The target is a Fur family ferric uptake transcriptional regulator from Streptosporangiaceae, possibly just one domain of it.

Target sequence: MSTAAHTARADQLAAAVAEATRHQHRIADREHLPLLAIPDNPWLADQVRRLHTAITSRQARVCPHITGSPSVVYAAAWTPGLLVCPACVGHLRPTDDAEDGTCDRCRRPANELYAGIVQTGPLLLAYGLCRHCVRRTGLANLHPGGTP

Starting minibinder: SDKVKGVIMETENIRVDLLEDGRFKISYGPEVTEESFDEIIEKVEKEKPEYTLVIESLKLMKLLFKIFNQ

The predicted pose of the binder on its target:
């Protein structure tokens, strides 16, 4: 790959990461939520591994809008193996009320879910955890992983 | 060139910068510059195997880069 092509790809990757970070900052401003560093958390590591495995085993559904150039990628713990661009983020919406009320870690219904987003590079991973699982993981609502 | 183009991953334990020449700079103590995600992954696995999320995130980003280049 040429030096000009390497530079253009690097620019696009940096831009995608910056855009993902700006999304987190916009939510933080709107909802008055703190932005906290990403903890090295085993449950998060498992979610990331599940995405990787889904892709390598060809079980993942990947939005065609994220091929060809670096872009922001959305995923959700409640719909493993689905990777979408911002324009297609609606496909991540839970399909029924029971799923919308289920903790992503323990898989039990909960009266109250703690919604969150963690960023790794250009990827935004959404999750919903019950109060018990929030305590066990230590996760906050927003965990950006880049600079805008 | 060692000028930073942007931060591509940051956790409480580690930061990975993308340099203008396409190399990566990883910081979790001493600063280290590597040419690829494979070299970064190998170094973190050797020196900080307990950084499980970082390792899995780097592996996923390597895979995302392949998707982006399709």
């Amino acid at each position: 790959m040429s030096t000009a092509a390497h530079t253009a790809r690097a620019d696009q990757l940096a831009a995608a990461v910056a855009e993902a970070t700006r999304h987190q900052h916009r939510i933080a401003d709107r909802e008055h939520l703190p932005l906290l560093a990403i903890p090295d958390n085993p449950w998060l590591a498992d979610q990331v591994r599940r995405l990787h495995t889904a892709i390598t085993s060809r079980q993942a559904r990947v939005c065609p809008h994220i091929t060809g150039s670096p872009s922001v990628v959305y995923a959700a713990a409640w719909t493993p193996g689905l990777l979408v661009c911002p324009a297609c983020v609606g496909h991540l919406r839970p399909t029924d009320d029971a799923e919308d009320g289920t903790c992503d870690r323990c898989r039990r219904p909960a009266n109250e879910l703690y919604a969150g987003i963690v960023q790794t590079g250009p990827l935004l991973l959404a999750y919903g955890l019950c109060r018990h699982c929030v305590r066990r993981t230590g996760l906050a609502n927003l965990h950006p992983g880049g600079t805008p | 060139s060692d000028k930073v183009k942007g931060v591509i991953m940051e956790t409480e334990n580690i930061r990975v910068d993308l340099l203008e020449d396409g190399r990566f700079k990883i910081s979790y103590g001493p600063e280290v510059t590597e040419e690829s995600f494979d070299e970064i992954i190998e170094k973190v696995e050797k020196e900080k195997p307990e950084y499980t999320l970082v390792i899995e995130s780097l592996k996923l980003m390597k895979l995302l880069f392949k998707i982006f280049n399709q």

All structures and effects described here come from computation, not from experiment.

What happens when the binder's Glu56 is swapped to Pro and its Phe68 to Trp? Predicted binding is much weaker than for the starting design, our first reference. Both residues sit in the binder's second helix, where Glu56 forms a salt bridge with the target's Arg49 and Phe68 nestles among the target's Ile66, Pro70, Val73 and Pro122. The variant has no reliable pose to inspect, but proline may disrupt the helix and tryptophan may be too bulky.

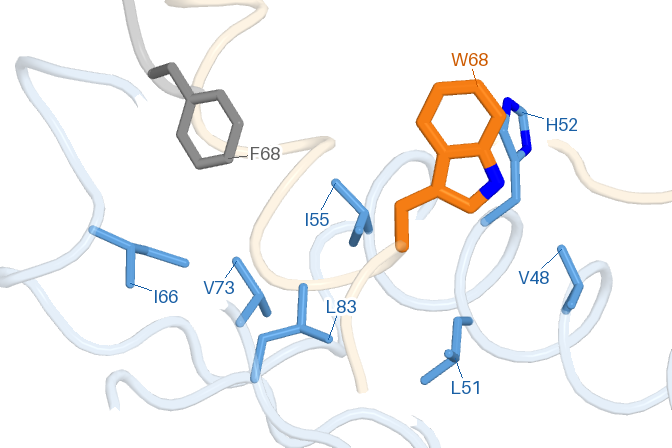
Phe68 to Trp, laid onto the earlier pose near the target's Ile55, Ile66 and Val73, with the old side chain gray, the new one orange and target residues blue. Only one of the repeated predictions is pictured each time, with dashes for its possible hydrogen bonds; the description keeps to bonds found in a majority of the models.

How about Glu12 to Lys with Leu53 to Trp? Predicted binding is essentially unchanged, so the reference stays. In a binder loop, Lys12 loses the backbone hydrogen bond that Glu12 makes to the target's Ile38. In the second helix, Trp53 trades the target's Ala45 for Val48, Val118 and Thr120. The gains and losses may cancel.

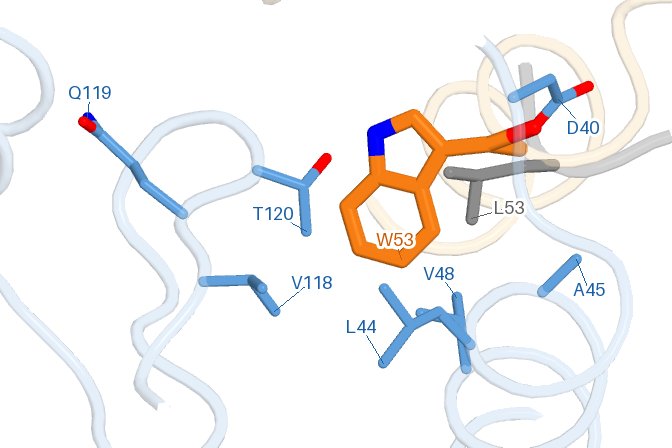
Leu53 to Trp, with the target's Leu44, Val48, Val118 and Thr120.

What do Tyr51 to Asn and Ser57 to Ala do? Predicted binding is stronger, and this design becomes the reference. Loop position 51 only grazes the target either way. Ser57 hydrogen-bonds to the target's Thr120, whereas Ala57 packs against it, and alanine generally suits a helix better. The binder also shifts, bringing its Ile8 and Leu18 onto the target's Pro39 and its Arg23 onto the target's Leu35. That new seating may be the benefit, though neither swap can be credited alone.

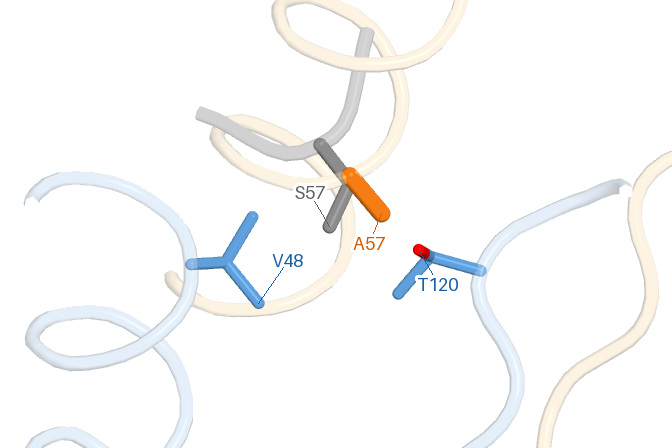
Ser57 to Ala, beside the target's Val48 and Thr120.

Does it matter if Asp21 becomes Gln and Gly22 becomes Ala? The predicted effect is strongly negative, and the binder adopts a different pose. Position 21 has no lasting target contact before or after, while Ala22 loses glycine's faint touch on the target's Ala37 to Pro39. Aspartate and glycine often support tight turns, so the cause could lie in the binder's own shape where a loop enters its third strand.

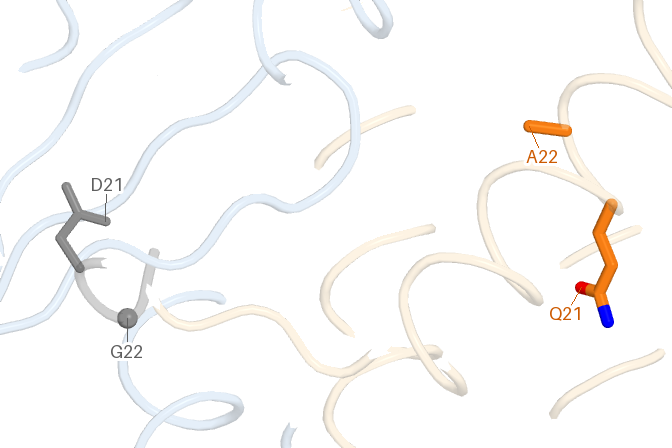
Asp21 to Gln and Gly22 to Ala, with the old binder laid onto the new pose and no target residue close enough to draw.

And Asp2 to Asn alongside Lys59 to Phe? This pair leaves predicted binding far weaker, with no dependable pose. In the reference, Asp2 in a loop only brushes the target's His25, and Lys59 in the second helix brushes its His52. Such slight contacts do not explain the loss.

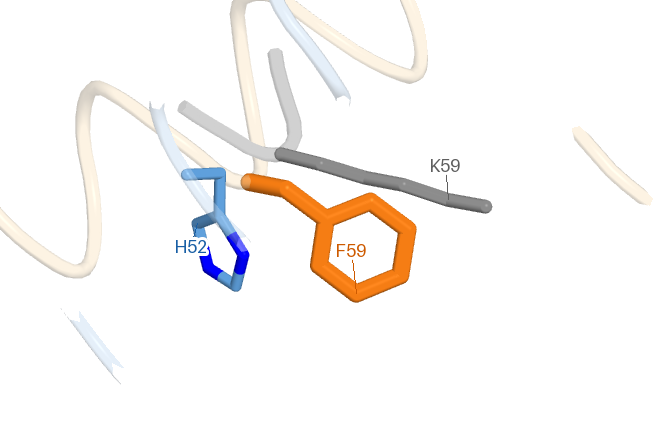
Lys59 to Phe, near the target's His52.

What comes of Pro30 to Ala and Asn69 to Arg? Predicted binding weakens sharply. Loop position 30 stays at the fringe of the interface. Near the binder's tip, Asn69 hydrogen-bonds to the target's Arg9, while Arg69 makes only a backbone bond to the target's Gly68. A positive side chain is plausibly a poor neighbor for Arg9, and the binder's Tyr28, Met61 and Leu64 lose packing too.

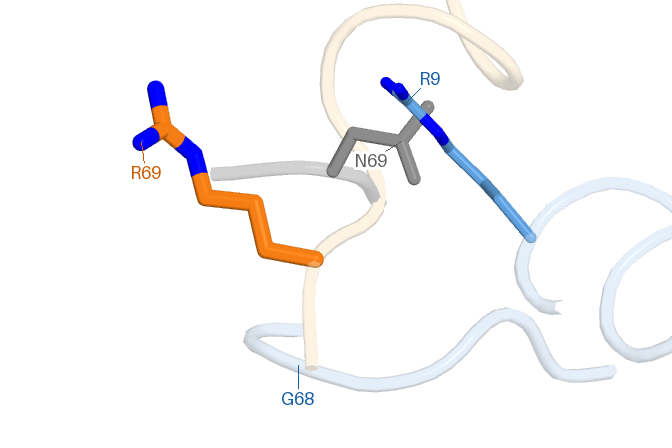
Asn69 to Arg, with the target's Arg9 and Gly68.

Where do Asp21 to Glu and Phe24 to Ile lead? The round ends with much weaker predicted binding. Glu21 keeps the charge and still sits clear of the target. On the third strand, Phe24 lies against the target's Ala37 and Pro39 and shares a backbone hydrogen bond with Ala37, but Ile24 touches only the target's Ile38. The flat ring may fit this loop better than a branched side chain.

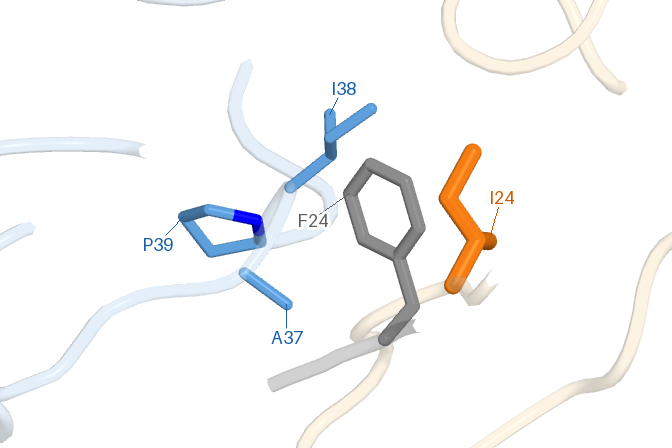
Phe24 to Ile, against the target's Ala37, Ile38 and Pro39.

What if Glu50 is swapped to Pro and Phe68 to Leu? The predicted effect is heavily negative, and no trustworthy pose emerges. Glu50, in a loop, merely skims the target's Pro39 and Asp40, whereas Phe68 fills the hydrophobic site around the target's Val73. Both a larger and a smaller residue at 68 have now fared badly, suggesting a close fit, although each came with a new proline.

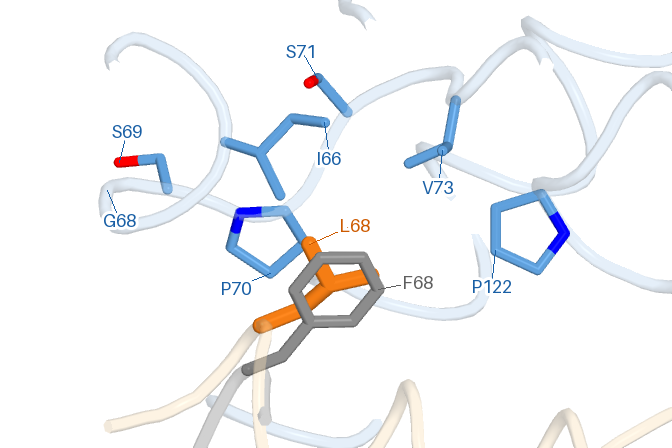
Phe68 to Leu, among the target's Ile66, Pro70, Val73 and Pro122.

How do Leu18 to Phe and Leu53 to Tyr fare? Predicted binding is weaker. On the second strand, Phe18 loses leucine's contact with the target's Pro39. Tyr53 hydrogen-bonds to the target's Thr120 and Asp40, but gives up Leu53's packing on Ala37 and Pro39 and its backbone bond to Pro39. The new bonds apparently do not make up for a looser hold on that proline.

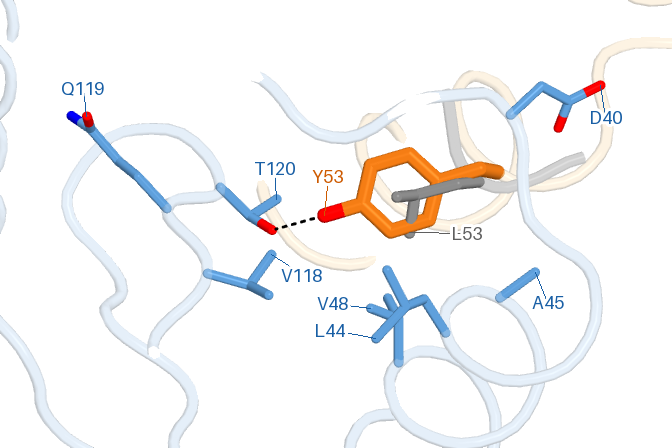
Leu53 to Tyr, with the target's Asp40, Leu44, Val48 and Thr120.

What about Leu53 to Gln together with Val54 to Phe? The predicted effect is negative. Gln53 hydrogen-bonds to the target's backbone at Pro39 and Asn41 but leaves its Ala37 and Leu44. Val54 packs on Pro39 and bonds to its backbone, while Phe54 makes no consistent contact. The binder's Ile8 and Leu18 also leave Pro39, so lost nonpolar packing is a likely cause.

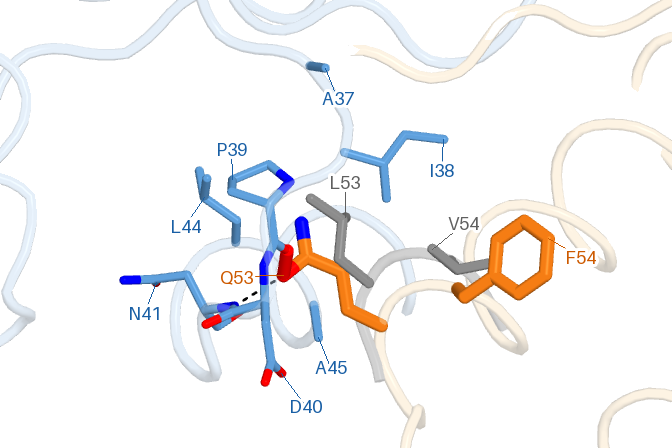
Leu53 to Gln and Val54 to Phe, around the target's Pro39, Asn41 and Leu44.

What follows from Arg23 to Lys and Pro30 to Ala? Predicted binding is far weaker. Arg23 stretches from the third strand along the target's Leu35, Leu36 and Ala37, whereas Lys23 hydrogen-bonds to the target's Gln24 instead. Keeping the charge does not preserve the packing. Ala30 remains peripheral, but it appears in two poor designs and cannot be cleared of blame.

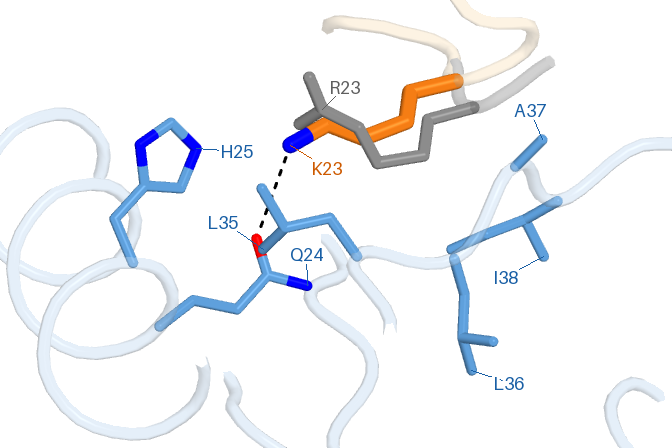
Arg23 to Lys, with the target's Gln24, Leu35, Leu36 and Ala37.

How does the design respond to Thr33 to Tyr and Leu53 to Ile? The result is a large drop in predicted binding, along with a shifted pose. Tyr33 loses the loop's light touch on the target's His6. Ile53 still packs on the target's Pro39, Leu44 and Ala45, but loses Ala37 and the backbone bond to Pro39. Side-chain shape may matter here, since the pose also pulls the binder's Ile8 and Leu18 off Pro39.

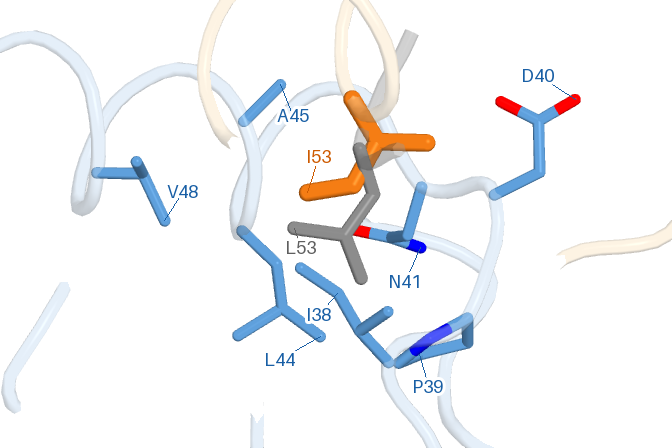
Leu53 to Ile, near the target's Pro39, Leu44 and Ala45.

What is the effect of Phe24 to Tyr with Asn51 to Asp? It is predicted to be strongly negative. Tyr24 hydrogen-bonds to the backbone of the target's Pro39 but gives up both the packing and the backbone bond with Ala37. Asp51 puts a negative charge close to the target's Asp40, where the neutral asparagine would face no repulsion. Either change could be responsible.

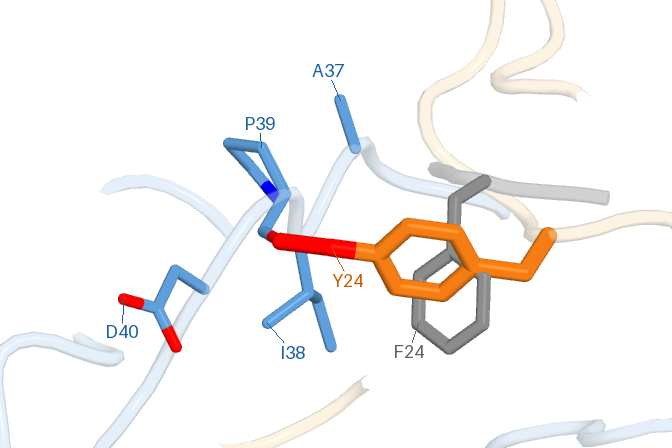
Phe24 to Tyr, beside the target's Ala37 and Pro39.

And if Asp21 becomes Asn while Glu31 becomes Gln? Predicted binding is much weaker, and the pose moves. Asn21 just reaches the target's His6, while Gln31, also in a loop, loses a hydrogen bond to that histidine. Every replacement of Asp21 has accompanied a large loss, which hints at a structural role, though none is tested alone.

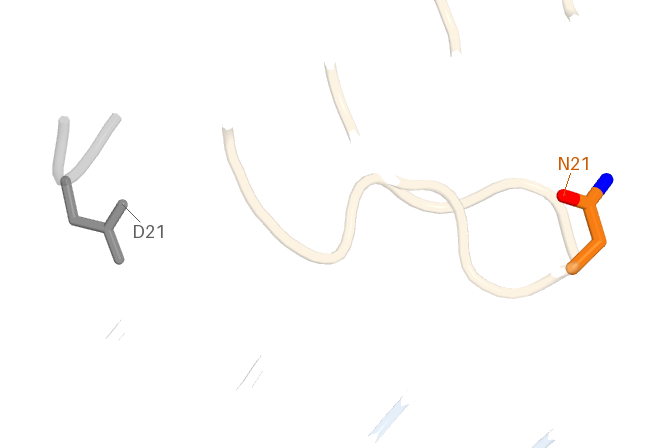
Asp21 to Asn, with the old binder laid onto the new pose and no target residue near enough to draw.

What do Asp2 to Tyr and Arg23 to Tyr bring? They weaken predicted binding greatly. Tyr2 loses the faint contact with the target's His25, and Tyr23 keeps the target's Leu35 but not Leu36 or Ala37. The binder shifts and loses several contacts with the target's Pro39. Arginine's length and flat tip may cover this stretch better than either lysine or tyrosine.

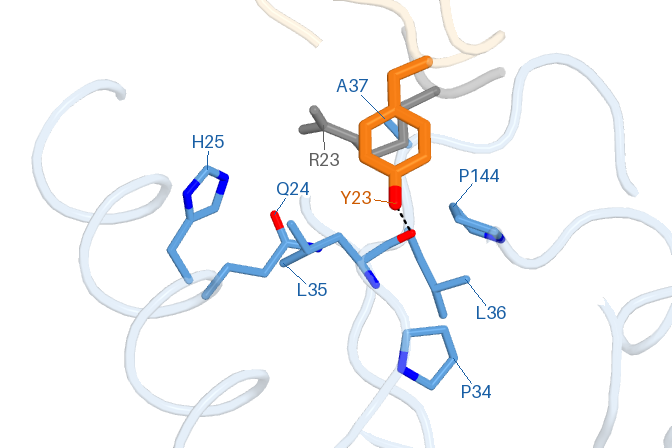
Arg23 to Tyr, with the target's Leu35, Leu36 and Ala37.

How do the loop swaps Val32 to Met and Glu50 to Gln turn out? Here the predicted effect is negative. Met32 packs on the target's Ala10, which valine only grazes, and position 50 stays marginal. Elsewhere, the binder's Phe68 loses the target's Pro122. That may contribute, but the local contacts offer no clear explanation.

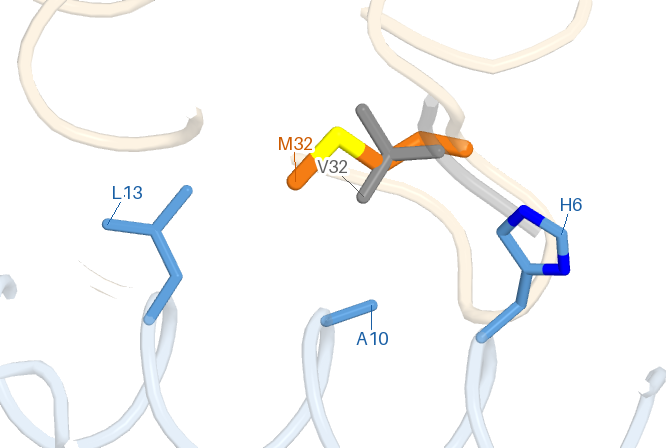
Val32 to Met, near the target's His6, Ala10 and Leu13.

What happens with Ile26 to Glu and Thr52 to Val? The predicted effect is positive, and both swaps join the reference. On the third strand, Ile26 hardly reaches the target's Val17, whereas Glu26 hydrogen-bonds to its Thr120. In the second helix, Val52 keeps threonine's backbone bond to the target's Pro39 and adds packing on Asp40 and Ala45, with a methyl in place of the hydroxyl. Either gain could outweigh the contacts that the binder's Tyr28 and Met61 lose.

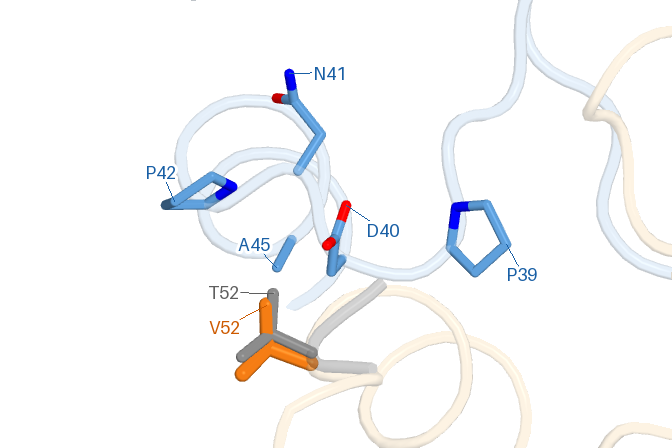
Thr52 to Val, with the target's Pro39, Asp40 and Ala45.

What about Asn51 to Leu and Val52 to Ile? Predicted binding stays about level, so neither swap is kept. Leu51 packs on the target's Pro39, and Ile52 extends to its Asn41 and Pro42. However, the backbone bond from position 52 to Pro39 disappears, which may offset the added packing.

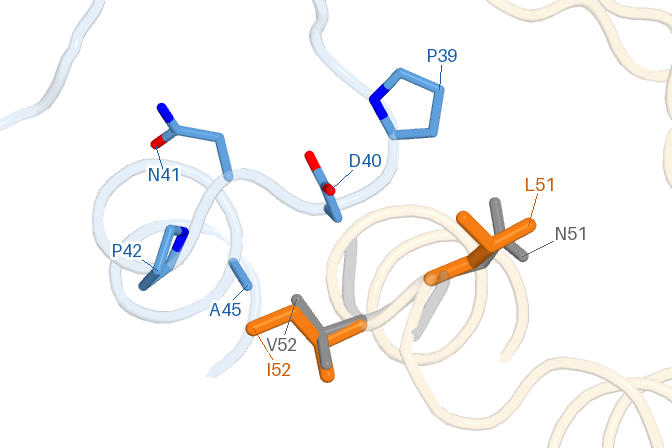
Val52 to Ile and Asn51 to Leu, along the target's Pro39, Asp40, Asn41 and Pro42.

How do Tyr28 to Val and Met61 to Phe compare with the reference? The predicted effect is neutral, and the reference stands. On the third strand, Val28 keeps the target's Leu13 and adds Ala14. In the second helix, Phe61 reaches beyond the target's Pro122 to Leu13, Val17 and Gly121. Meanwhile the binder's Ile67 loses the target's Ile66, Thr67 and Gly68, so a gain in one place may be paid for in another.

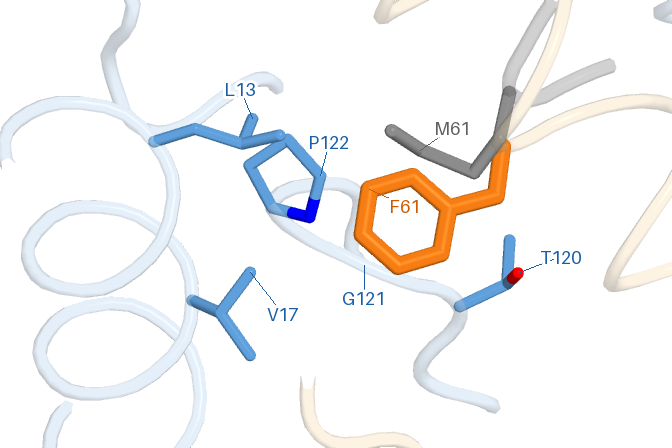
Met61 to Phe, among the target's Leu13, Val17, Gly121 and Pro122.

The best design overall therefore carries Ile26 to Glu, Tyr51 to Asn, Thr52 to Val and Ser57 to Ala. Its modelled interface is confident, and its predicted binding is much stronger than that of the starting design.

Final sequence: SDKVKGVIMETENIRVDLLEDGRFKESYGPEVTEESFDEIIEKVEKEKPENVLVIEALKLMKLLFKIFNQ

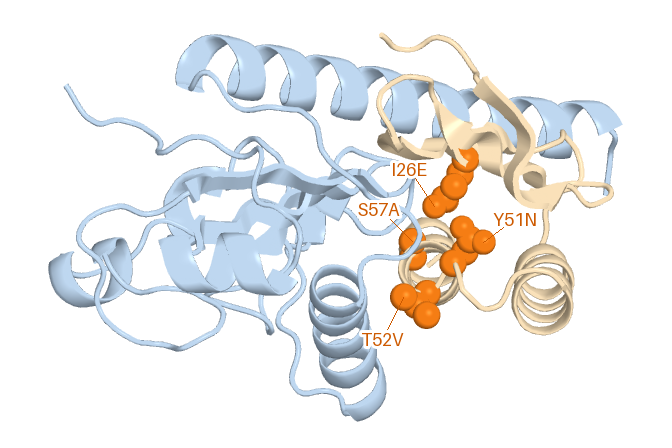
The final complex, with the target pale blue, the binder pale orange and the side chains that differ from the start as orange spheres.

For this target, the predictions favor a binder that closely surrounds the loop from Leu35 to Asp40, especially Pro39. The binder's Val52, Leu53 and Val54 provide modestly sized nonpolar side chains and backbone hydrogen bonds there, supported by Ile8, Leu18, the ring of Phe24 and the long reach of Arg23. The target's Thr120 is met by a small Ala57 and a hydrogen-bonding Glu26.

Farther along the binder's helix, the favored design pairs Glu56 with the target's Arg49, lays Leu60, Leu63 and Leu64 on the surface around the target's Val48, Ile55 and Leu123, and seats Phe68 by the target's Val73 and Pro122. A neutral, polar Asn69 meets the target's Arg9.

Since swaps come in pairs, the warnings are tentative. The predictions disfavor like charges beside the target's Asp40 or Arg9, new prolines in or just before the second helix, replacing the binder's Asp21, Gly22 or Pro30, and added bulk that costs the hold on the target's Pro39.